# Mutating a minibinder against a DUF4160 domain-containing protein

The binder covers a surface made of an exposed strand edge, a short loop and a neighbouring helical face, where charged side chains lie beside nonpolar ones. This surface belongs to the target, a DUF4160 domain-containing protein from Cytophagales. All structures and effects described here are model predictions, untested by experiment.

Target sequence: MPKFLELYGWRFFAVMYDLVNEPFHIHVTDKGKKECKYWVTPTGSCQLAFNRGFSRYELRKIEKAIATHLSSIINQYQTYCHENGIKPNYKTLD

Starting binder, 90 residues: MIKEFIKEVKKLMAENGIGFVISSKEEAEELYKEIAGNPPLLEKKKGKFSLIAYKYDEVVVVLLFDENGKPAHAIYISEENFKKFKKLIQ

This is the structural model for those sequences.
């Protein structure tokens, strides 16, 4: 399971099963009851898909962290896909 | 009309390889309240609409304003991507 980074005690990662079965998304968890998910578009932008338990302020911190590391996160995903014979797949958003 | 302006800015970024994060729903006004007293990094007008970028900790927040001057949309970009963005719209 690729971990992209840890920050503020929160884990930003991808789930292996999801990478094969769904468009690319970033999971974030406080390693407890809080979790959220961000879709990544074909052009490399991100948008919140789902949030459970993170406050508005915490989501701002998450979004700033994703924005700071976005190029690295996308590069790690693409490298993982290449190494595992997976075609990169991104969410198409309206 | 504000939706069209938002789409144009996002399309410009996407076409030039500039990744960004859309702020979570309904944050534009709250972010503006927090940062409006700080010096902007960039101000641009297009017709009735405007765009103002602010340094926000380790990132840049770009606020898009409607025809009444009310913040309608917010996105976060890295400082590196802001440098690219600024060159596109100067």
């Amino acid at each position: 399971m690729p971990k992209f980074l840890e920050l503020y005690g929160w884990r930003f990662f991808a789930v292996m099963y999801d990478l094969v079965n769904e468009p690319f998304h970033i999971h974030v968890t406080d390693k407890g009851k809080k979790e959220c998910k961000y879709w990544v578009t074909p052009t490399g932008s991100c948008q919140l898909a789902f949030n459970r338990g993170f406050s508005r302020y915490e989501l701002r911190k998450i979004e700033k962290a994703i924005a700071t590391h976005l190029s690295s996160i996308i590069n790690q995903y693409q490298t993982y896909c290449h190494e595992n014979g997976i075609k990169p797949n991104y969410k198409t958003l309206d | 009309m504000i939706k069209e302006f938002i789409k144009e800015v996002k399309k410009l970024m996407a076409e030039n390889g500039i990744g960004f994060v859309i702020s979570s729903k309904e944050e534009a006004e709250e972010l503006y309240k927090e940062i409006a007293g700080n010096p902007p990094l960039l101000e641009k007008k297009k017709g009735k609409f405007s765009l103002i970028a602010y340094k926000y900790d380790e990132v840049v927040v770009v606020l898009l304003f409607d025809e009444n001057g009310k913040p309608a949309h917010a996105i976060y970009i890295s400082e590196e991507n802001f440098k690219k963005f600024k060159k596109l719209i100067q």

At the start, the binder's first strand pairs with the target's strand through backbone hydrogen bonds to target Cys46. Its second helix faces target Arg56 and Arg60, while its later strands and a loop lie against target Glu63, Lys64 and Thr68. Every mutation is in the binder, and each design is compared with the baseline, the best design so far.

1. Changing glutamate 4 to aspartate and glutamate 27 to leucine seems to help predicted binding. In the binder's second helix, Glu27 forms salt bridges with target Arg56 and Arg60. Leucine instead rests against both arginines and target Leu59, while binder Glu30 takes up a bridge to Arg56. Arginine has a hydrocarbon stem, which plausibly suits a nonpolar neighbour. Binder residue 4 makes no lasting contact, so leucine is the likelier cause, though it is not tested alone. Both mutations enter the baseline.

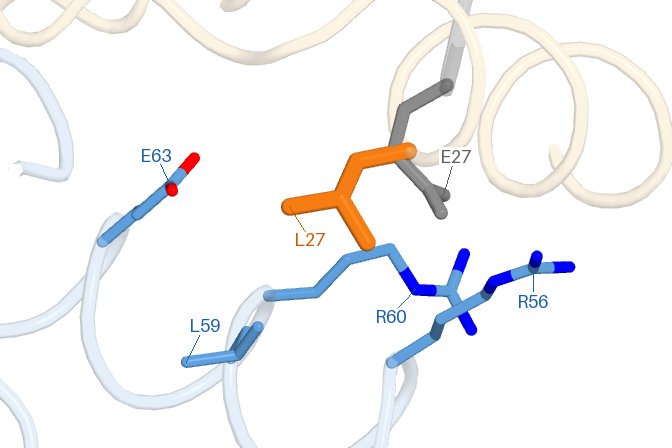
Glutamate 27 to leucine beside target Arg56, Leu59 and Arg60, with the old side chain gray, the new one orange and the target's residues blue. Here and below, any dashes link polar atoms that lie close in one sampled model; the discussion ignores those that don't recur across predictions.

2. As a result of mutating aspartate 57 to serine and tyrosine 76 to phenylalanine, much predicted affinity is lost. In the baseline, binder Asp57 reaches from a loop to form a salt bridge with target Lys64, and binder Tyr76, on the fifth strand, lies against target Glu63 and Lys64. A charge and a hydroxyl disappear together, and no reliable complex emerges to show which matters more.

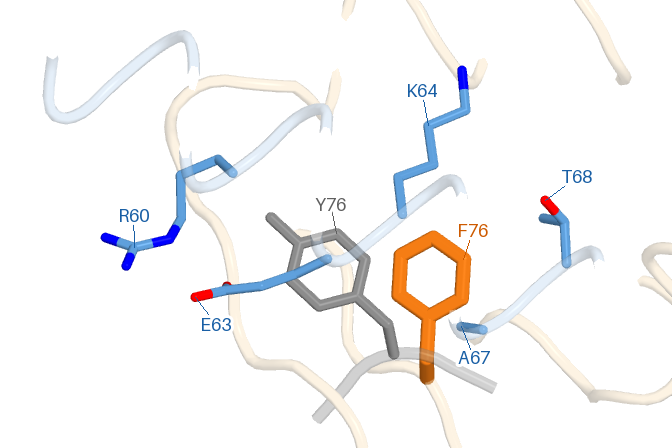
Tyrosine 76 to phenylalanine near target Arg60, Glu63, Lys64 and Ala67.

3. With phenylalanine 20 to glutamine, the binder may well bind far less avidly, the prediction suggests. This first-strand residue still touches target Ser45 and keeps its backbone hydrogen bond to target Cys46, but loses the one to target Gly44. The ring may help hold the strand in its pairing geometry. A new salt bridge from binder Glu30 to target Arg60 does not compensate.

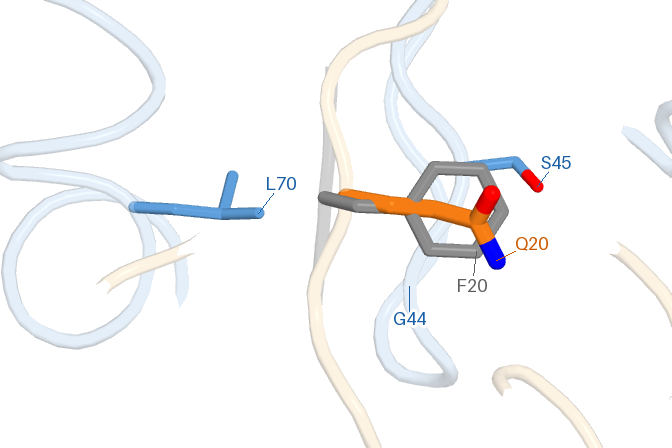
Phenylalanine 20 to glutamine beside target Gly44, Ser45 and Leu70.

4. Changing alanine 14 to histidine, serine 23 to arginine and leucine 27 to glutamine seems to hurt modelled binding badly. In the baseline, Ala14 of the binder's first helix sits against target Thr43, and binder Ser23 grazes target Glu63. Larger residues could crowd both spots just as the leucine's packing is removed, but the variant cannot be placed with confidence, so this is conjecture.

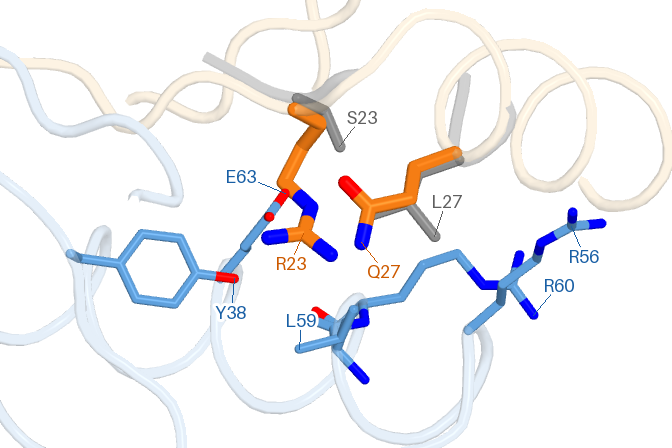
Leucine 27 to glutamine and serine 23 to arginine, overlaid on the baseline's pose near target Arg56, Arg60 and Glu63.

5. As a result of mutating leucine 27 to glutamine and leucine 31 to valine, computed affinity is lost. Glutamine hydrogen-bonds to target Arg60 and the backbone of target Arg56, but gives up target Leu59. The valine, a helical turn away, still touches Arg60, whose salt bridge shifts from binder Glu34 to Glu30. The new polar bonds may be a poor trade for nonpolar packing, although the valine could share the blame.

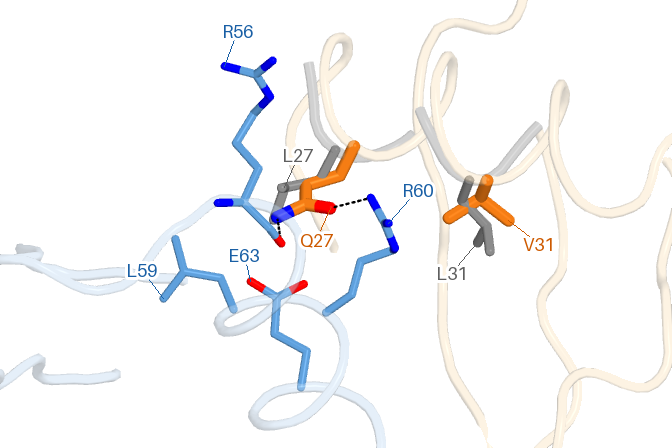
Leucine 27 to glutamine and leucine 31 to valine facing target Arg56, Leu59 and Arg60.

6. With phenylalanine 20 to leucine and glutamate 58 to aspartate, the binder is expected to bind much less avidly. No dependable bound structure results. Leucine keeps the strand-pairing position nonpolar but lacks the flat ring, and aspartate shortens a loop residue that rests on target Thr68. Together with design 3, this suggests that binder position 20 prefers its ring, though the aspartate may also contribute.

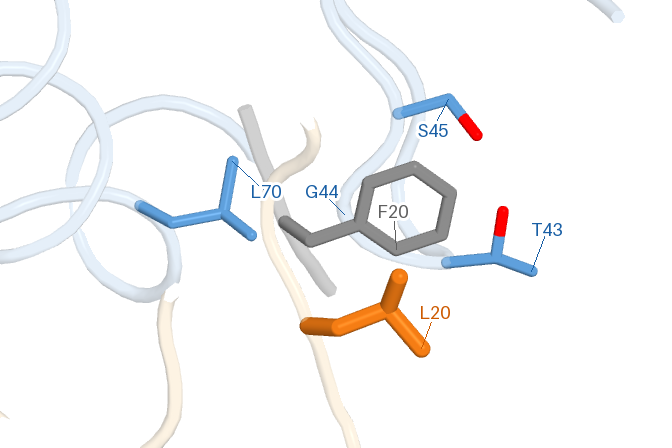
Phenylalanine 20 to leucine near target Thr43, Gly44, Ser45 and Leu70.

7. The valine 59 to alanine change seems to hurt predicted binding. From the binder's fourth strand, valine fits against target Lys64, Ala67 and Thr68, whereas alanine only brushes the lysine and threonine. Neighbouring binder Glu58 also loses its contact with Thr68. The branched side chain probably fills space along the target helix that a methyl group leaves empty.

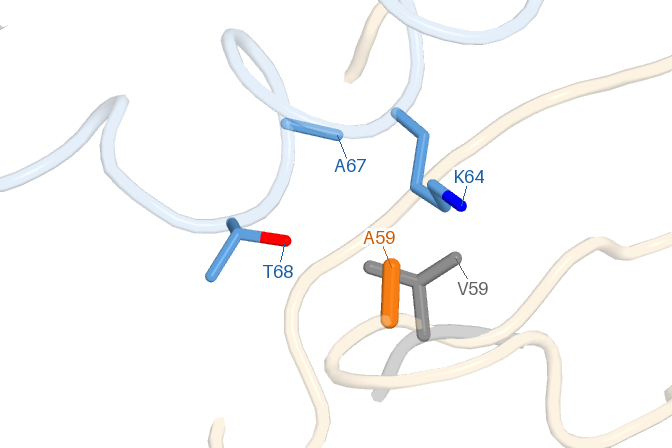
Valine 59 to alanine opposite target Lys64, Ala67 and Thr68.

8. As a result of mutating isoleucine 22 to valine and leucine 27 to glutamine, modelled affinity falls. The shorter valine keeps the first strand's backbone bond to target Cys46 but no longer reaches target Gln47. Glutamine again hydrogen-bonds to target Arg56 and Arg60 while leaving target Leu59. Both mutations give up packing, and either could account for the decline.

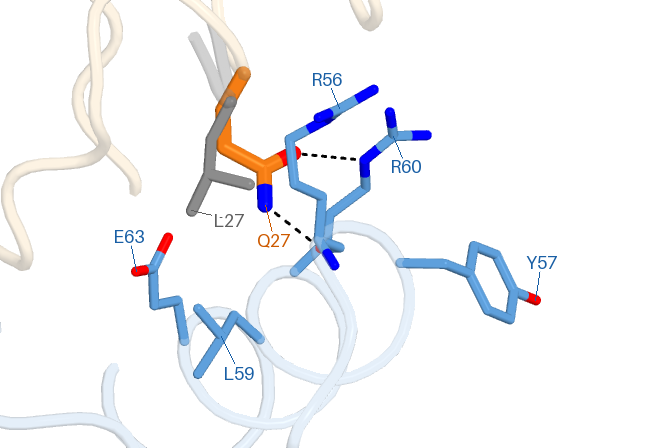
Leucine 27 to glutamine among target Arg56, Leu59 and Arg60.

9. With tyrosine 76 to histidine, the binder may well bind far less avidly, according to the model. The bound arrangement becomes uncertain, so new contacts cannot be read. Histidine is smaller and more polar than tyrosine, and presumably covers the stems of target Glu63 and Lys64 less well.

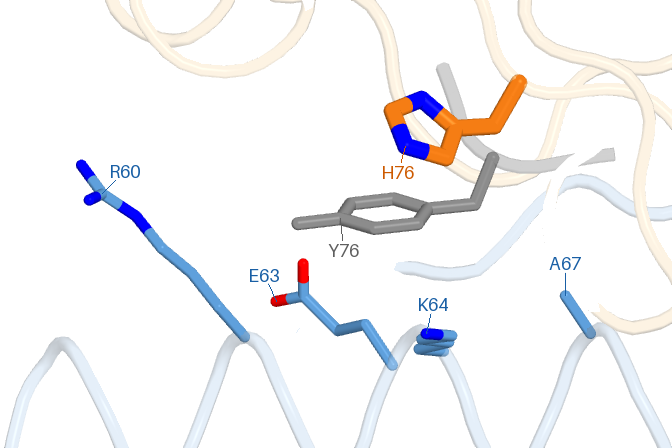
Tyrosine 76 to histidine beside target Arg60, Glu63, Lys64 and Ala67.

10. Changing glycine 19 to asparagine, serine 23 to glycine and lysine 48 to asparagine seems to hurt computed binding greatly. All are loop positions. Binder Gly19 skims target Thr43, Gly44 and Leu70, while its replacement only skims target Ser71. Binder residue 23 stays marginal, and residue 48 has no stable contact either way. Binder Ala14 loses target Thr43, but binder Ser24 gains hydrogen bonding to target Glu63. These shifts do not explain so large a loss.

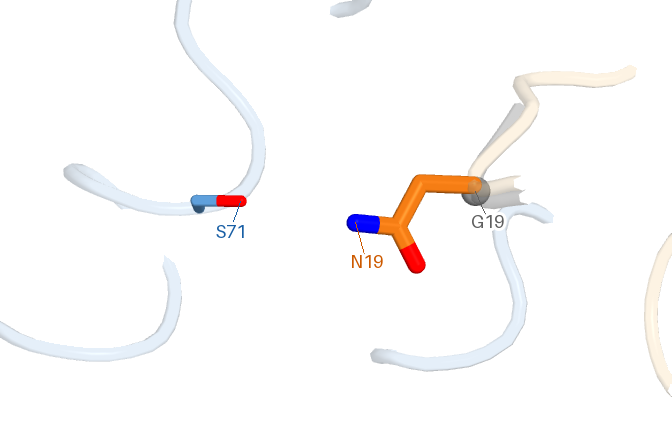
Glycine 19 to asparagine near target Ser71, with the old binder overlaid on the new pose.

11. As a result of mutating serine 23 to alanine and aspartate 57 to asparagine, predicted affinity drops sharply. Binder residue 23 hardly meets target Glu63 in either form. Asparagine keeps aspartate's shape without its charge, so the salt bridge to target Lys64 becomes a hydrogen bond. Lost charge pairing would also fit design 2, but neither design isolates it.

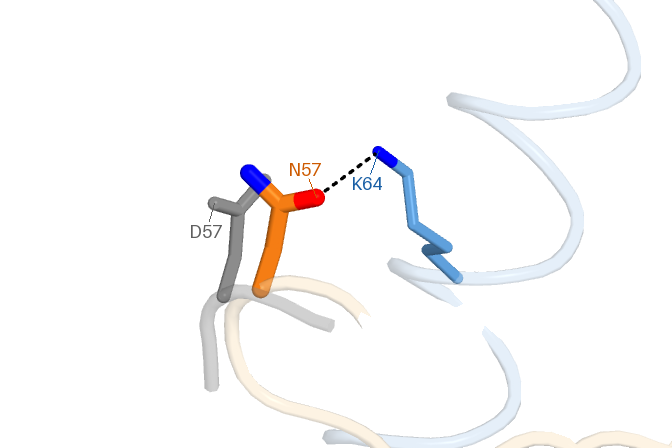
Aspartate 57 to asparagine next to target Lys64.

12. With glutamate 30 to proline, the binder is predicted to bind less avidly. Glutamate lies along target Arg56 and pairs with its charge, while proline scarcely reaches it. Proline also lacks the backbone hydrogen that helices use for bonding, and a disturbed second helix might explain why binder Glu26 and Leu27 lose target Arg56 and Leu59, respectively.

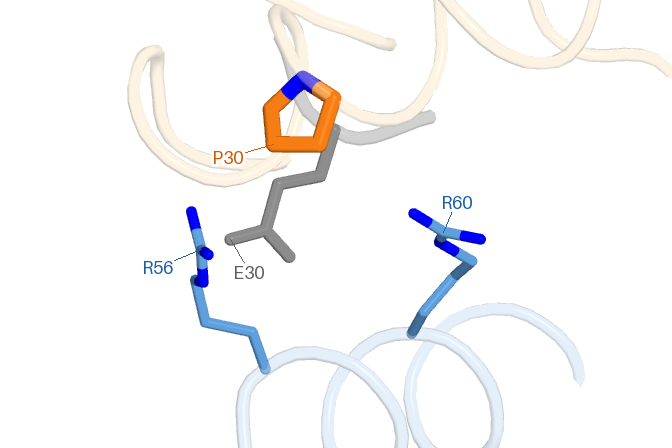
Glutamate 30 to proline near target Arg56 and Arg60.

13. Changing glycine 19 to methionine and isoleucine 22 to valine seems to do essentially nothing to modelled binding. Methionine extends from the binder's loop onto target Gly44, Leu70, Ser71 and Ile74, while valine again gives up target Gln47. A gain and a loss may cancel, or both may be small. Design 1 remains the baseline.

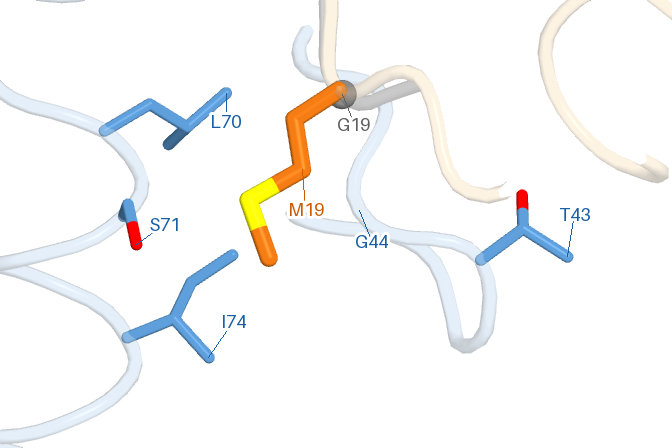
Glycine 19 to methionine beside target Gly44, Leu70, Ser71 and Ile74.

14. As a result of mutating glycine 19 to phenylalanine, predicted affinity is gained. Where glycine makes only glancing contact, the ring settles against target Thr43, Gly44, Leu70, Ser71 and Ile74. This mutation stands alone, so it earns the credit, most likely by burying the nonpolar patch around the target's leucine and isoleucine. It joins the baseline.

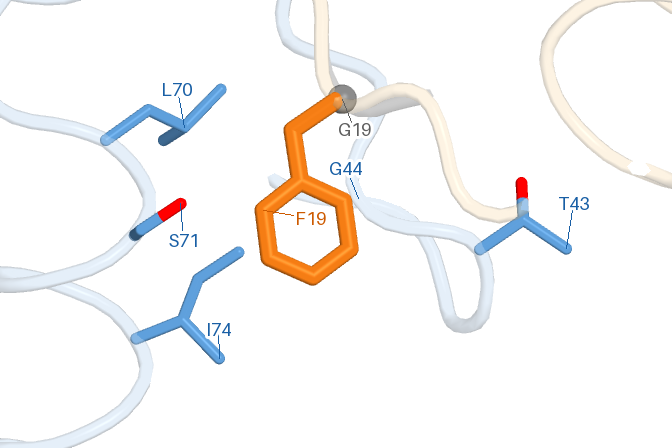
Glycine 19 to phenylalanine among target Thr43, Gly44, Leu70, Ser71 and Ile74.

15. With isoleucine 22 to glutamine and tyrosine 76 to phenylalanine, the modelled binder may well bind much less avidly. Glutamine preserves the strand pairing and adds a hydrogen bond to target Gln47. Phenylalanine stays on target Glu63 and Lys64 but misses target Ala67, which tyrosine reaches in this baseline. Binder Leu27 also slips off target Leu59. As in design 2, the missing hydroxyl is a suspect, but it is not the only change.

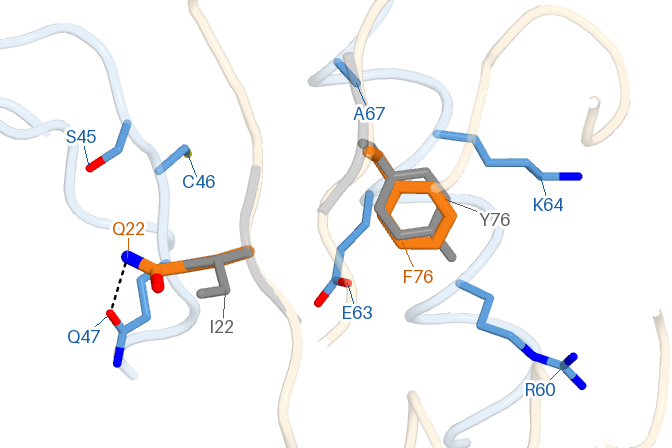
Tyrosine 76 to phenylalanine and isoleucine 22 to glutamine with target Cys46, Gln47, Glu63, Lys64 and Ala67.

16. Changing phenylalanine 19 to proline, leucine 27 to asparagine and histidine 73 to lysine seems to hurt predicted binding severely. Proline retains target Gly44, Leu70 and Ser71 but loses Thr43 and Ile74. Asparagine trades packing against target Arg56 and Leu59 for a hydrogen bond to target Arg60. Binder residue 73, on the fifth strand, makes no lasting contact, so reduced packing at the other two sites is the simplest reading.

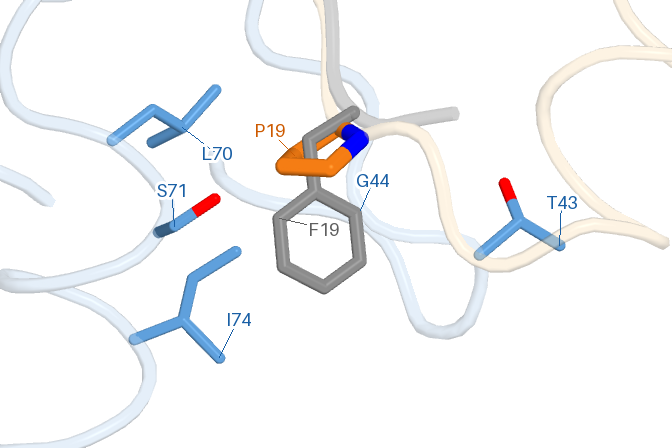
Phenylalanine 19 to proline near target Thr43, Gly44, Leu70, Ser71 and Ile74.

17. As a result of mutating alanine 14 to histidine and leucine 27 to histidine, much computed affinity is lost. The complex is too uncertain to interpret. One polar ring replaces a methyl group against target Thr43, and another replaces the leucine against target Arg56 and Leu59. Either might fit poorly.

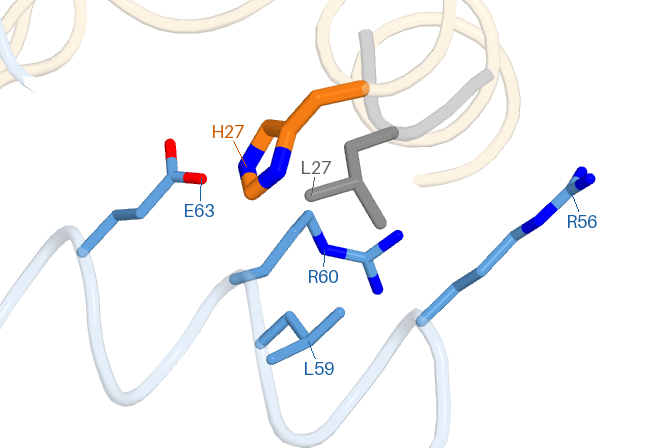
Leucine 27 to histidine beside target Arg56, Leu59 and Arg60.

18. With isoleucine 22 to asparagine, glutamate 30 to aspartate and alanine 74 to methionine, the binder may well bind more avidly, the prediction suggests. Asparagine keeps the backbone bond to target Cys46 and the contact with target Gln47. Aspartate no longer lies along target Arg56 but retains the salt bridge. Methionine, on the fifth strand, has no persistent target contact. Elsewhere, binder Ser23 gains a hydrogen bond to target Glu63, binder Tyr56 meets target Arg60, and binder Val59 meets target Ala67. The binder may be seated more snugly, though no single mutation can be credited. All three are carried forward.

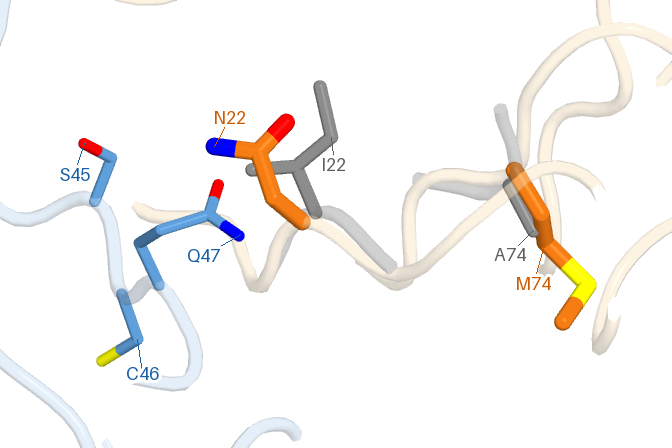
Isoleucine 22 to asparagine and alanine 74 to methionine, shown with target Ser45, Cys46 and Gln47.

19. Changing valine 21 to histidine and aspartate 30 to tyrosine seems to hurt modelled binding greatly. In the baseline, this first-strand valine nestles among target Cys46, Glu63, Ile66 and Ala67, a largely nonpolar site that may not accommodate histidine. Tyrosine removes the charge that pairs with target Arg56. No trustworthy complex is obtained, and the two effects cannot be separated.

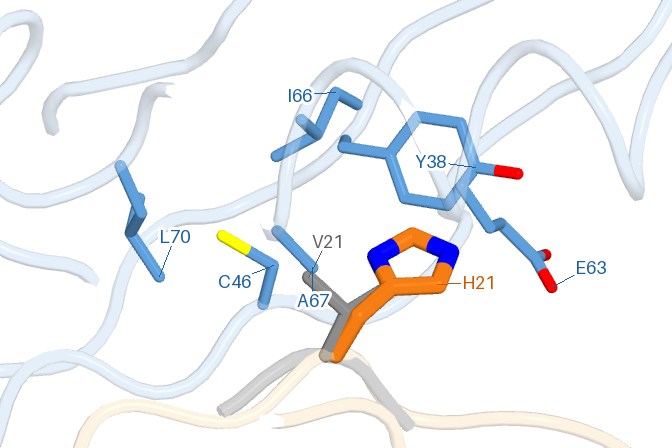
Valine 21 to histidine, overlaid on the baseline's pose among target Cys46, Glu63, Ile66 and Ala67.

Design 18 is the best overall and is predicted to bind far better than the starting binder, with a confidently modelled interface. It carries Asp4, Phe19, Asn22, Leu27, Asp30 and Met74.

Final sequence: MIKDFIKEVKKLMAENGIFFVNSSKELAEDLYKEIAGNPPLLEKKKGKFSLIAYKYDEVVVVLLFDENGKPAHMIYISEENFKKFKKLIQ

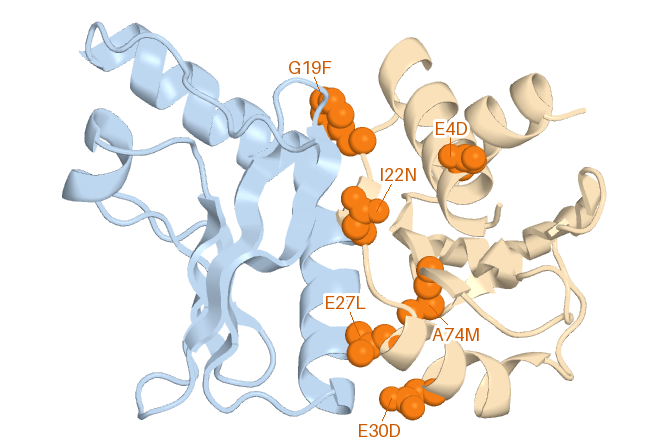
The whole final complex, with the target pale blue, the binder pale orange and the side chains that differ from the start as orange spheres.

Along the target's strand edge, the predictions favor backbone pairing through binder positions 20 and 22, supported by nonpolar side chains: a large ring at 19 over target Leu70 and Ile74, phenylalanine at 20 and a compact valine at 21. Binder position 22 accepts isoleucine or asparagine, both of which reach target Gln47.

Along the target's helical face, they favor packing combined with charge pairing. Binder Leu27, Val59 and Tyr76 supply packing, and in the final complex the tyrosine also hydrogen-bonds to the backbone of target Arg60. Acidic residues at binder positions 30, 34 and 57 pair with target Arg56, Arg60 and Lys64, respectively.

Single mutations in the binder argue against glutamine at 20, proline at 30, alanine at 59 and histidine at 76. Combined mutations suggest, less firmly, avoiding polar replacements for Leu27, a neutral residue at 57, phenylalanine at 76 and histidine at 14 or 21.